The surface to be covered is a patchwork of helices and loops, with a little strand, where tyrosines and aliphatic side chains mix with glycines and polar groups. It belongs to a nitroreductase family deazaflavin-dependent oxidoreductase from the Terrabacteria group.

The target sequence is: MPARTVMRMISGTHELWYRLSGGRIGGRLGHLPILLLTTTGRRSGRRLTTPLVYLPDGENLVIIASNGGSDRHPEWWLNLRSQPAAEVQIGPDTRAVVAHKAEGDERERLWRAVVELYHGYDEYRRMTSREIPVVVLTPKN

The binder is a nanobody (VHH) of 115 residues, which starts as: QVQLQESGGGLVQAGGSLRLSCAVSGIDLIESDGYWYRQAPGKQRELVAIILFFDGAAYADSAKGRFTISRDNTKNTVYLQMDNLKPEDTAVYYCNARIGRDSYWGQGTQVTVSS

Co-folded model of the target and the binder:
């Protein structure tokens, strides 16, 4: 079975296999680590869970609100702007976090780190018209 | 051995559409970024569109609203849908796939847009 079938998981299916396996299935995309981010819907109050590539930064986790090249922000980022408290799962572990948008020097440092992990983002940034939020998830406990 | 083979080019009238395909073998596209470049006669090669393997697409200003990059990981193929074509789009179009630090190029496919 070619490895590429694993990478076609949609959000709901990816979440299920991630949770059931404690991150052994769906916890990586190539060499890139994946977390599950659960946010509170800004209109509904319902939980939204999204698998995202992340970069560790000390005790913090860094995620990028690129939304697949859309000119619109992803729903999870709009939810975090309204309610910055969220939950992440990394492997078997679930933890509470608080989000903030990186600005200024913090954003520039983190963007360089993201590009070091994944070179394509530098060209991607140059081609998109909206500023892509760099979001930092800080542990609550 | 990694190979990229473009197809779908040709002659089309202004306002028409073409879909370019880039069949990839030797690497798994699901872990690769896809790129479309073009080179018009006497000009430097320019990036037209990018699709990140875990994220979405971005476009050069000249392509926005008219071109759509996509991929089908089951066919290991990257596509460029080109709509509302203009004579200025006449070029050889090149597929490029990148995984990690490795970069692979196709041989190119000619697109000619007549007025």
């Amino acid at each position: 079975m070619p490895a590429r079938t694993v990478m076609r998981m949609i959000s709901g299916t990816h979440e299920l296999w991630y949770r059931l396996s404690g991150g052994r299935i769906g916890g990586r995309l190539g060499h890139l680590p994946i977390l599950l981010l659960t946010t509170t819907g800004r209109r509904s109050g319902r939980r939204l869970t999204t698998p995202l590539v992340y970069l560790p930064d000390g005790e913090n986790l860094v995620i990028i609100a690129s939304n697949g090249g859309s000119d619109r922000h992803p729903e999870w980022w709009l939810n975090l702007r309204s309610q910055p408290a969220a939950e992440v799962q990394i492997g078997p572990d679930t933890r509470a976090v608080v989000a903030h948008k990186a600005e200024g020097d913090e954003r520039e440092r983190l963007w360089r780190a993201v590009v070091e992990l994944y070179h394509g983002y530098d060209e991607y940034r140059r081609m998109t018209s909206r500023e892509i939020p760099v979001v930092v998830l800080t542990p609550k406990n | 051995q990694v190979q990229l083979q473009e197809s779908g080019g040709g002659l089309v009238q202004a306002g028409g559409s073409l879909r370019l395909s880039c069949a990839v073998s030797g690497i798994d596209l699901i872990e690769s970024d896809g790129y479309w470049y073009r080179q018009a006669p006497g000009k430097q090669r320019e990036l037209v569109a990018i699709i990140l393997f875990f994220d979405g697409a971005a476009y050069a200003d000249s392509a926005k609203g008219r071109f759509t990059i996509s991929r089908d990981n089951t066919k290991n193929t990257v596509y460029l849908q080109m709509d509302n074509l203009k004579p200025e789009d006449t070029a050889v179009y090149y597929c490029n796939a990148r995984i990690g630090r490795d970069s692979y190029w196709g041989q190119g496919t000619q697109v000619t847009v007549s007025s």

All structures and binding effects here come from computation, and none is an experimental result. A script makes each variant from the best design so far, called the template. Changes are always in the binder, and residues are numbered sequentially along each chain, without an antibody numbering scheme.

The first variant is D28I/I30A, in CDR1. The starting design has no reliable position on the target, so neither old residue has known contacts. Predicted binding is essentially unchanged, and the template stays. Neither I28 nor A30 touches the target consistently, which may be why they matter little.

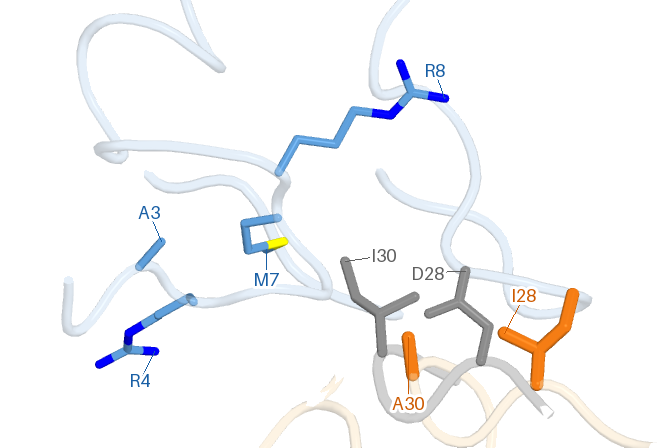
Binder changes D28I/I30A with target A3, R4, M7 and R8; in close-ups, old side chains are gray, new ones orange and target residues blue. Here and below, any dashes link polar atoms that lie close in one sampled model; the text goes by what most predictions agree on, which may be fewer bonds.

Y35W/F54L enlarges a ring in CDR1 and removes one from CDR2, again with no earlier contacts to consult. The predicted effect is negative. This variant cannot be placed reliably either, so there is no structural explanation.

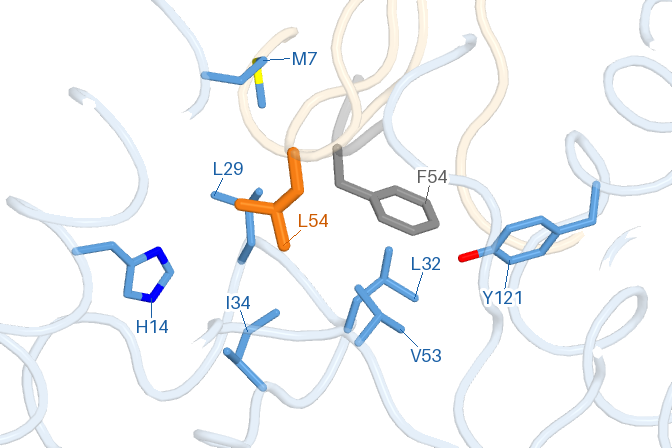
F54L, with target residues including H14, L29, L32 and V53.

D28A/I50L removes a CDR1 charge and moves the branch point of a CDR2 side chain in the same unplaced design. The pair is expected to help and becomes the template. The binder now has a defined position, with L50 against target E123, Y124 and M127 and A28 making no lasting contact. Leucine plausibly suits the ring and methionine of this helix, though the changes are not tested separately.

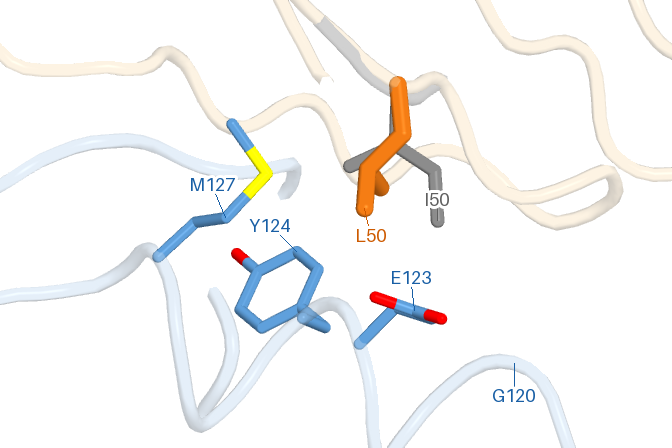
I50L beside target G120, E123, Y124 and M127.

F53Y/F54L/A57P reworks CDR2. Both phenylalanines lie against target L29, L32 and Y118; F53 also has a backbone hydrogen bond to Y118, and F54 reaches target V53 and Y121. A57 grazes target G68, G69 and Y124. Predicted binding is improved, and all three changes carry forward. Y53 gives up target Y118, P57 keeps alanine's light contacts, and L54 leaves target Y121, which binder D55 now meets. The smaller leucine may make room while proline stiffens the loop.

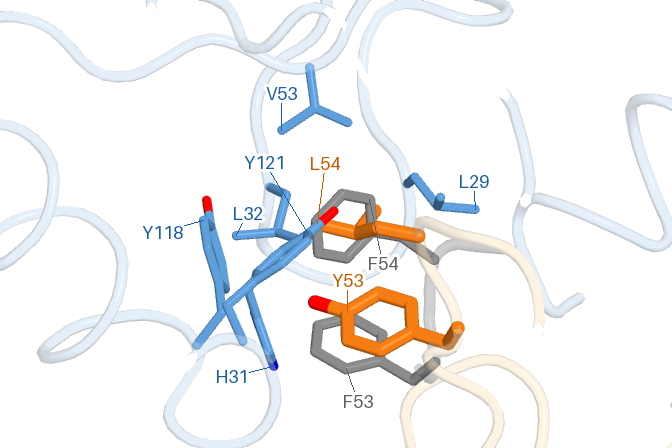
F53Y/F54L among target L29, H31, L32, V53, Y118 and Y121.

L52T/Y59Q alters a leucine resting on target G120, Y121 and Y124 and a tyrosine that only brushes target M127. This is a far poorer predicted binder, with no dependable placement. Threonine is probably too short and polar to cover the two target rings, although losing Y59 could also contribute.

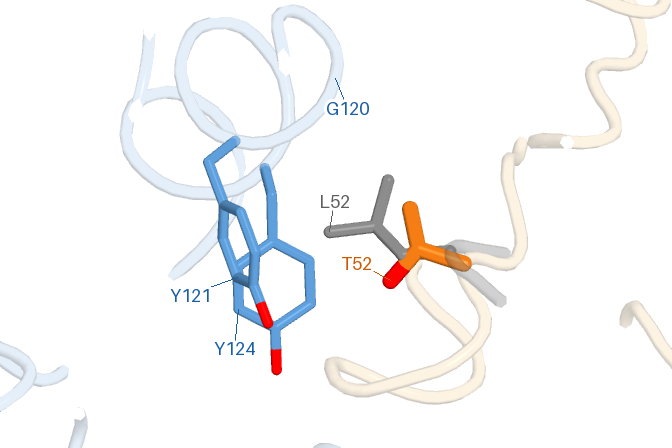
L52T laid onto the earlier design's pose, with target G120, Y121 and Y124.

In L29V/E31P, binder L29 has no regular partner, while E31 sits against target G30. The predicted effect is positive, and the template takes both changes. V29 is also without a partner, P31 meets target L29, and the binder shifts. In CDR2, D55 trades target Y121 for N67, and the backbones of G56 and P57 gain hydrogen bonds to target Y124 and G69, respectively. The benefit of these CDR1 changes may thus come from reseating a neighboring loop.

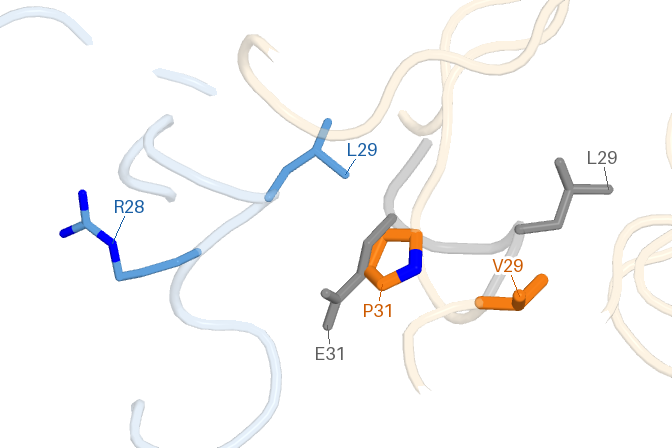
L29V/E31P near target R28 and L29, with the old binder laid onto the new pose.

Y53F/R101I takes the hydroxyl from a ring touching target L29 and replaces a CDR3 arginine lying against target H31. Predicted binding is reduced. F53 keeps its partner, but I101 finds none, and the contacts of binder L52 with target Y118 and binder D55 with target N67 disappear. Either change could be loosening CDR2.

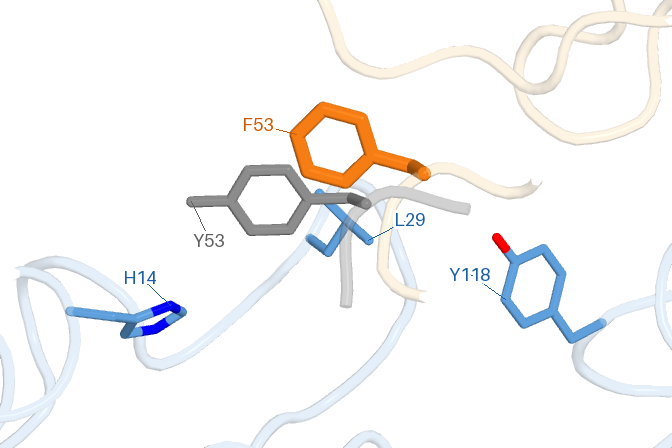
Y53F with target H14, L29 and Y118.

Y53F/R98Y repeats the change beside target L29 and replaces an arginine that forms a salt bridge with target E123. It is predicted to be harmful. Y98 packs and hydrogen-bonds with target H119, and the F53 backbone bonds to target Y118. But the binder moves: L52 loses target Y118, L54 loses target I34, and D55 exchanges target N67 for S66 and G69. The new bonds apparently fail to cover the losses. Y53F is common to both setbacks, which makes it a suspect.

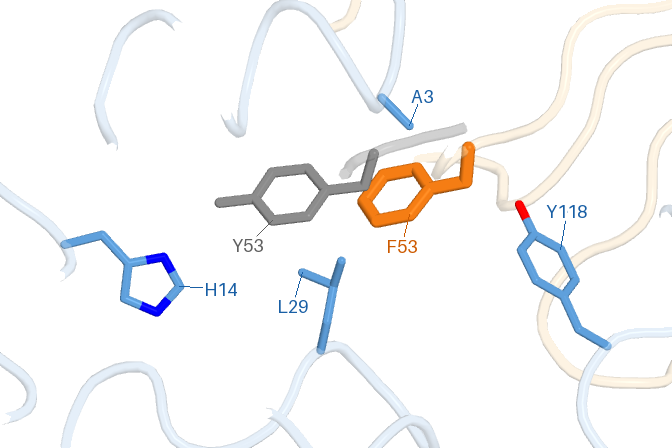
Y53F with target A3, H14, L29 and Y118.

Y53W/Y59K puts a larger ring at the contact with target L29 and a charge where Y59 skims target M127. The pair is expected to hurt badly, and the binder no longer settles in a clear position. Tryptophan may be too bulky, or Y59 may matter more than its faint contact suggests.

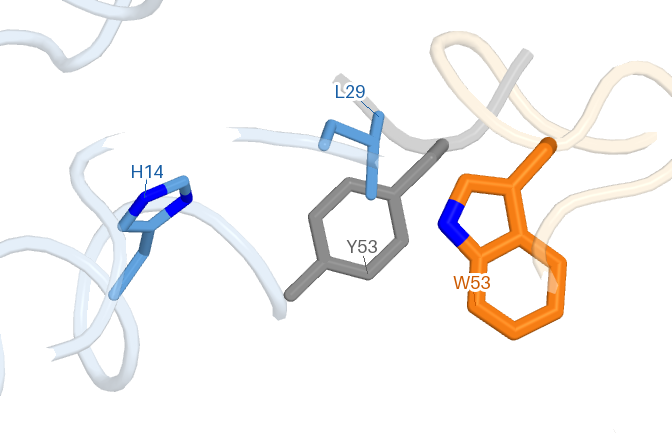
Y53W alongside target H14 and L29.

S32A/R101I changes a CDR1 serine with no stable target contact, plus the arginine on target H31. Predicted binding is greatly improved, making this the template. A32 remains out of contact, and this time I101 holds on to H31. Binder L54 gains target H14, D55 moves from target N67 to S66, and R98 loses its salt bridge, which therefore looks dispensable. Since R101I also appears in a poorer variant, its companion change seems to matter; A32 might act through loop shape.

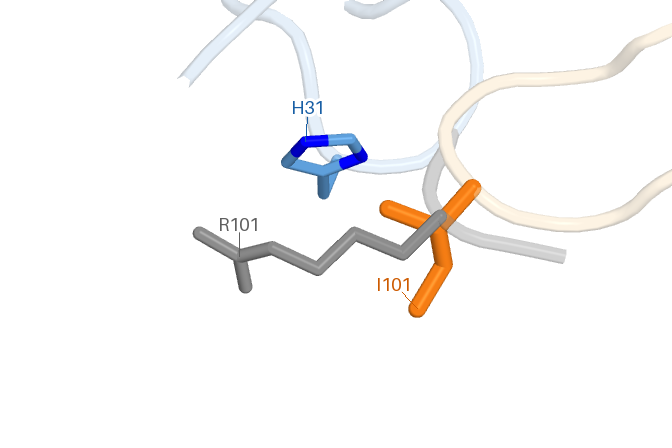
R101I next to target H31.

Y35K/G56D adds two charges. Y35 lightly touches target G120 and E123, and the G56 backbone bonds to target Y124. The predicted effect is strongly negative. D56 keeps that bond and K35 grazes E123. Binder A32 and Y53 gain contacts, but D33 loses its hydrogen bond and packing with target Y118, and L50 loses target M127. Partly burying charges without good partners may be the cost.

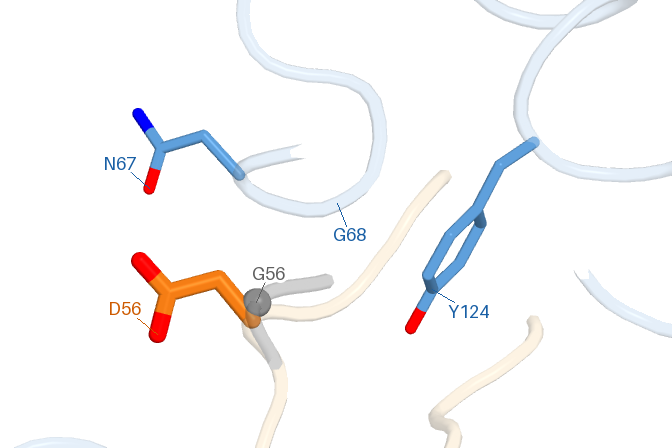
G56D with target N67, G68 and Y124.

A28I/I101R enlarges an alanine with no persistent contact and restores arginine where I101 meets target H31. The result is a poorer predicted binder. I28 just reaches target M7 and R101 still lies on H31, yet binder L54 loses target H14 and D55 loses its packing on target S66. Both contacts arrived with S32A/R101I, hinting that I101 helps seat CDR2 in this setting, though A28I may share the blame.

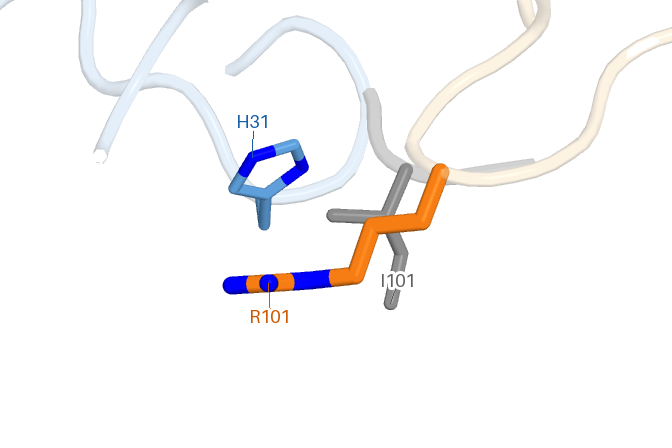
I101R next to target H31.

G34L/G56L gives side chains to two glycines. G34 has no consistent partner, and G56 offers only its backbone bond to target Y124. The pair is predicted to be helpful and joins the template. L34 stays off the target, while L56 keeps the bond and reaches target A3, R4, M7 and N67. Binder I30 and Y53 gain target I10, and A58 gains target G68, although L54 loses target I34. Leucine probably fills space that glycine leaves empty, without aspartate's charge.

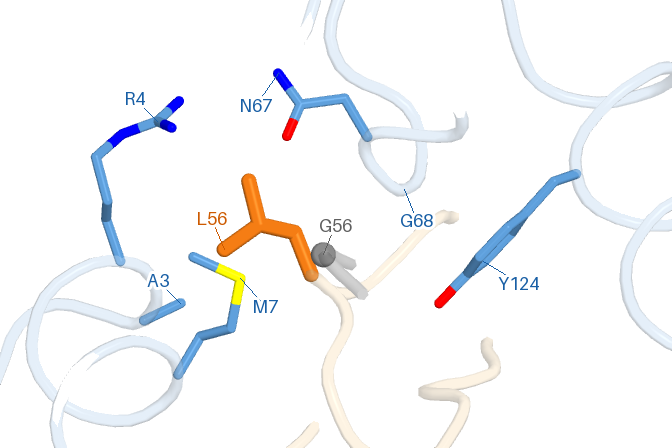
G56L among target A3, R4, M7, N67, G68 and Y124.

L52F/L54H swaps two leucines for rings. L52 nestles against target Y118, G120, Y121 and Y124, with a backbone bond to Y124, and L54 touches target H14 and P51. Predicted binding is sharply reduced, and no trustworthy arrangement emerges. Together with the threonine variant, this suggests that position 52 needs a nonpolar group of leucine's size, but the polar histidine could also be responsible.

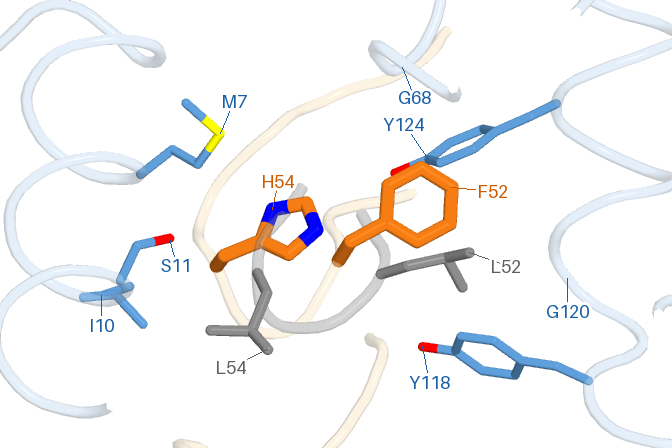
L52F/L54H laid onto the earlier design's pose, with target residues including M7, I10, Y118 and Y124.

D33N/D55H replaces two aspartates. D33 packs and hydrogen-bonds with target Y118; D55 bonds to target S66 and the G68 backbone while resting on S66 and Y124. This is expected to hurt considerably. N33 preserves its contacts, whereas H55 lies against target S66, Y121 and Y124 with neither hydrogen bond. Binder R98 regains its salt bridge, but L50 loses target E123 and A58 loses target G68. The likeliest reading is that this target loop prefers a compact hydrogen-bond acceptor.

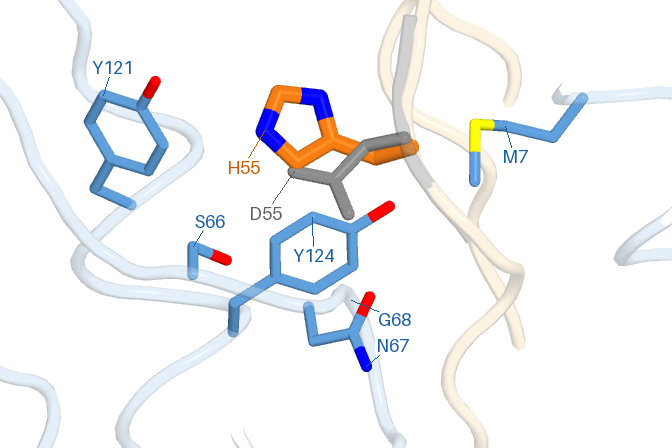
D55H with target M7, S66, N67, G68, Y121 and Y124.

Y35N/D55L shrinks the tyrosine at the edge of target G120 and E123, and puts leucine in place of the aspartate bonded to target S66 and G68. It is predicted to be very harmful, leaving the binder's position uncertain. A leucine side chain cannot form those bonds, which fits the histidine result, though Y35N clouds the comparison.

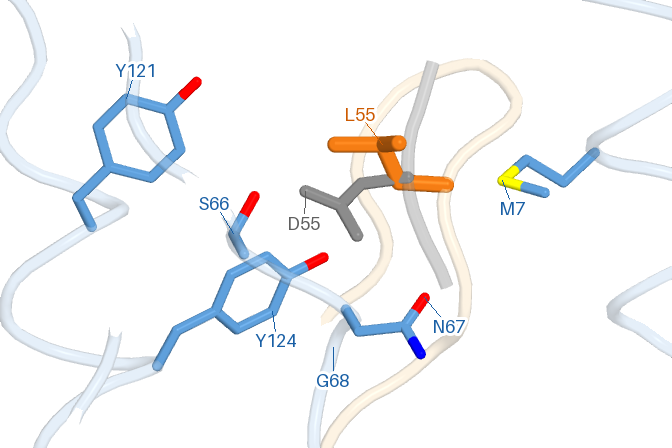
D55L laid onto the earlier design's pose, with target residues including S66, N67, G68 and Y124.

Y35K/L54F changes that same lightly engaged tyrosine and the leucine on target H14 and P51. The variant is a much poorer predicted binder and cannot be docked with confidence. An earlier template accommodates F54, so the ring may fit less well in the shifted interface. Alternatively, the fault lies at position 35, since every variant that replaces Y35 fares worse.

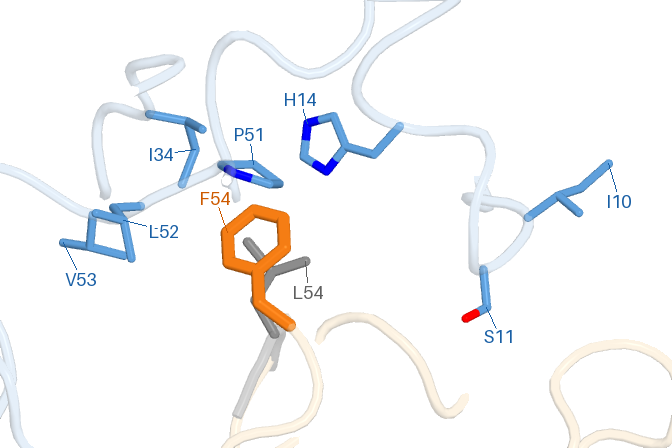
L54F with target residues including I10, H14, I34 and P51.

The best design overall is therefore the template that G34L/G56L produces. It carries D28A/L29V/E31P/S32A/G34L/I50L/F53Y/F54L/G56L/A57P/R101I and is a far better predicted binder than the start, with a confidently modelled interface.

Its sequence is: QVQLQESGGGLVQAGGSLRLSCAVSGIAVIPADLYWYRQAPGKQRELVALILYLDLPAYADSAKGRFTISRDNTKNTVYLQMDNLKPEDTAVYYCNARIGIDSYWGQGTQVTVSS

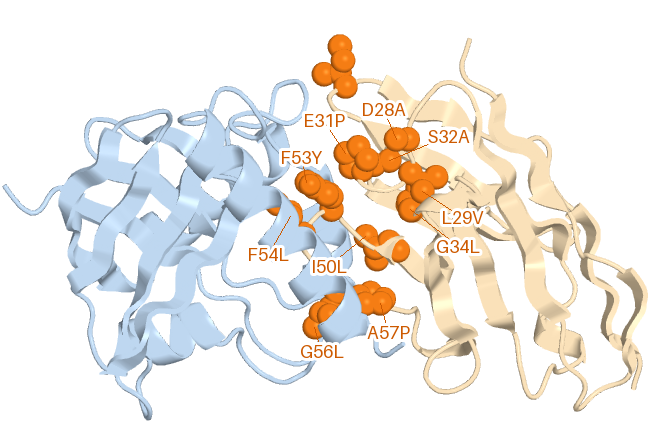
The whole final complex, with the target pale blue, the binder pale orange and side chains that differ from the start as orange spheres.

Against this target, the predictions favor an interface carried by CDR2, with medium-sized nonpolar side chains. Binder L50 and L52 cover the tyrosine-rich stretch from target Y118 to M127, L54 meets target H14 and P51, and L56 reaches target A3, R4 and M7. Framework L47 adds packing on target E123 and M127.

They also favor a few well-placed polar groups: aspartate at binder position 55 for target S66 and G68, tyrosine at 53, which ends up hydrogen-bonded to target H14, and a hydrogen-bonding residue at 33 for target Y118. Backbone bonds tie binder L52 and L56 to target Y124, and binder P57 to target G69. Outside CDR2, the preferred binder combines A32 with I101 and keeps Y35.

The predictions argue against shrinking or enlarging binder L52, putting rings at 54, giving up the hydrogen bonds at 55, placing an acid at 56, or replacing the tyrosines at 35, 53 and 59. Each warning rests on changes made together, so none is proven alone. Taken as a whole, they favor keeping CDR2 snugly seated over gaining an isolated hydrogen bond or salt bridge elsewhere.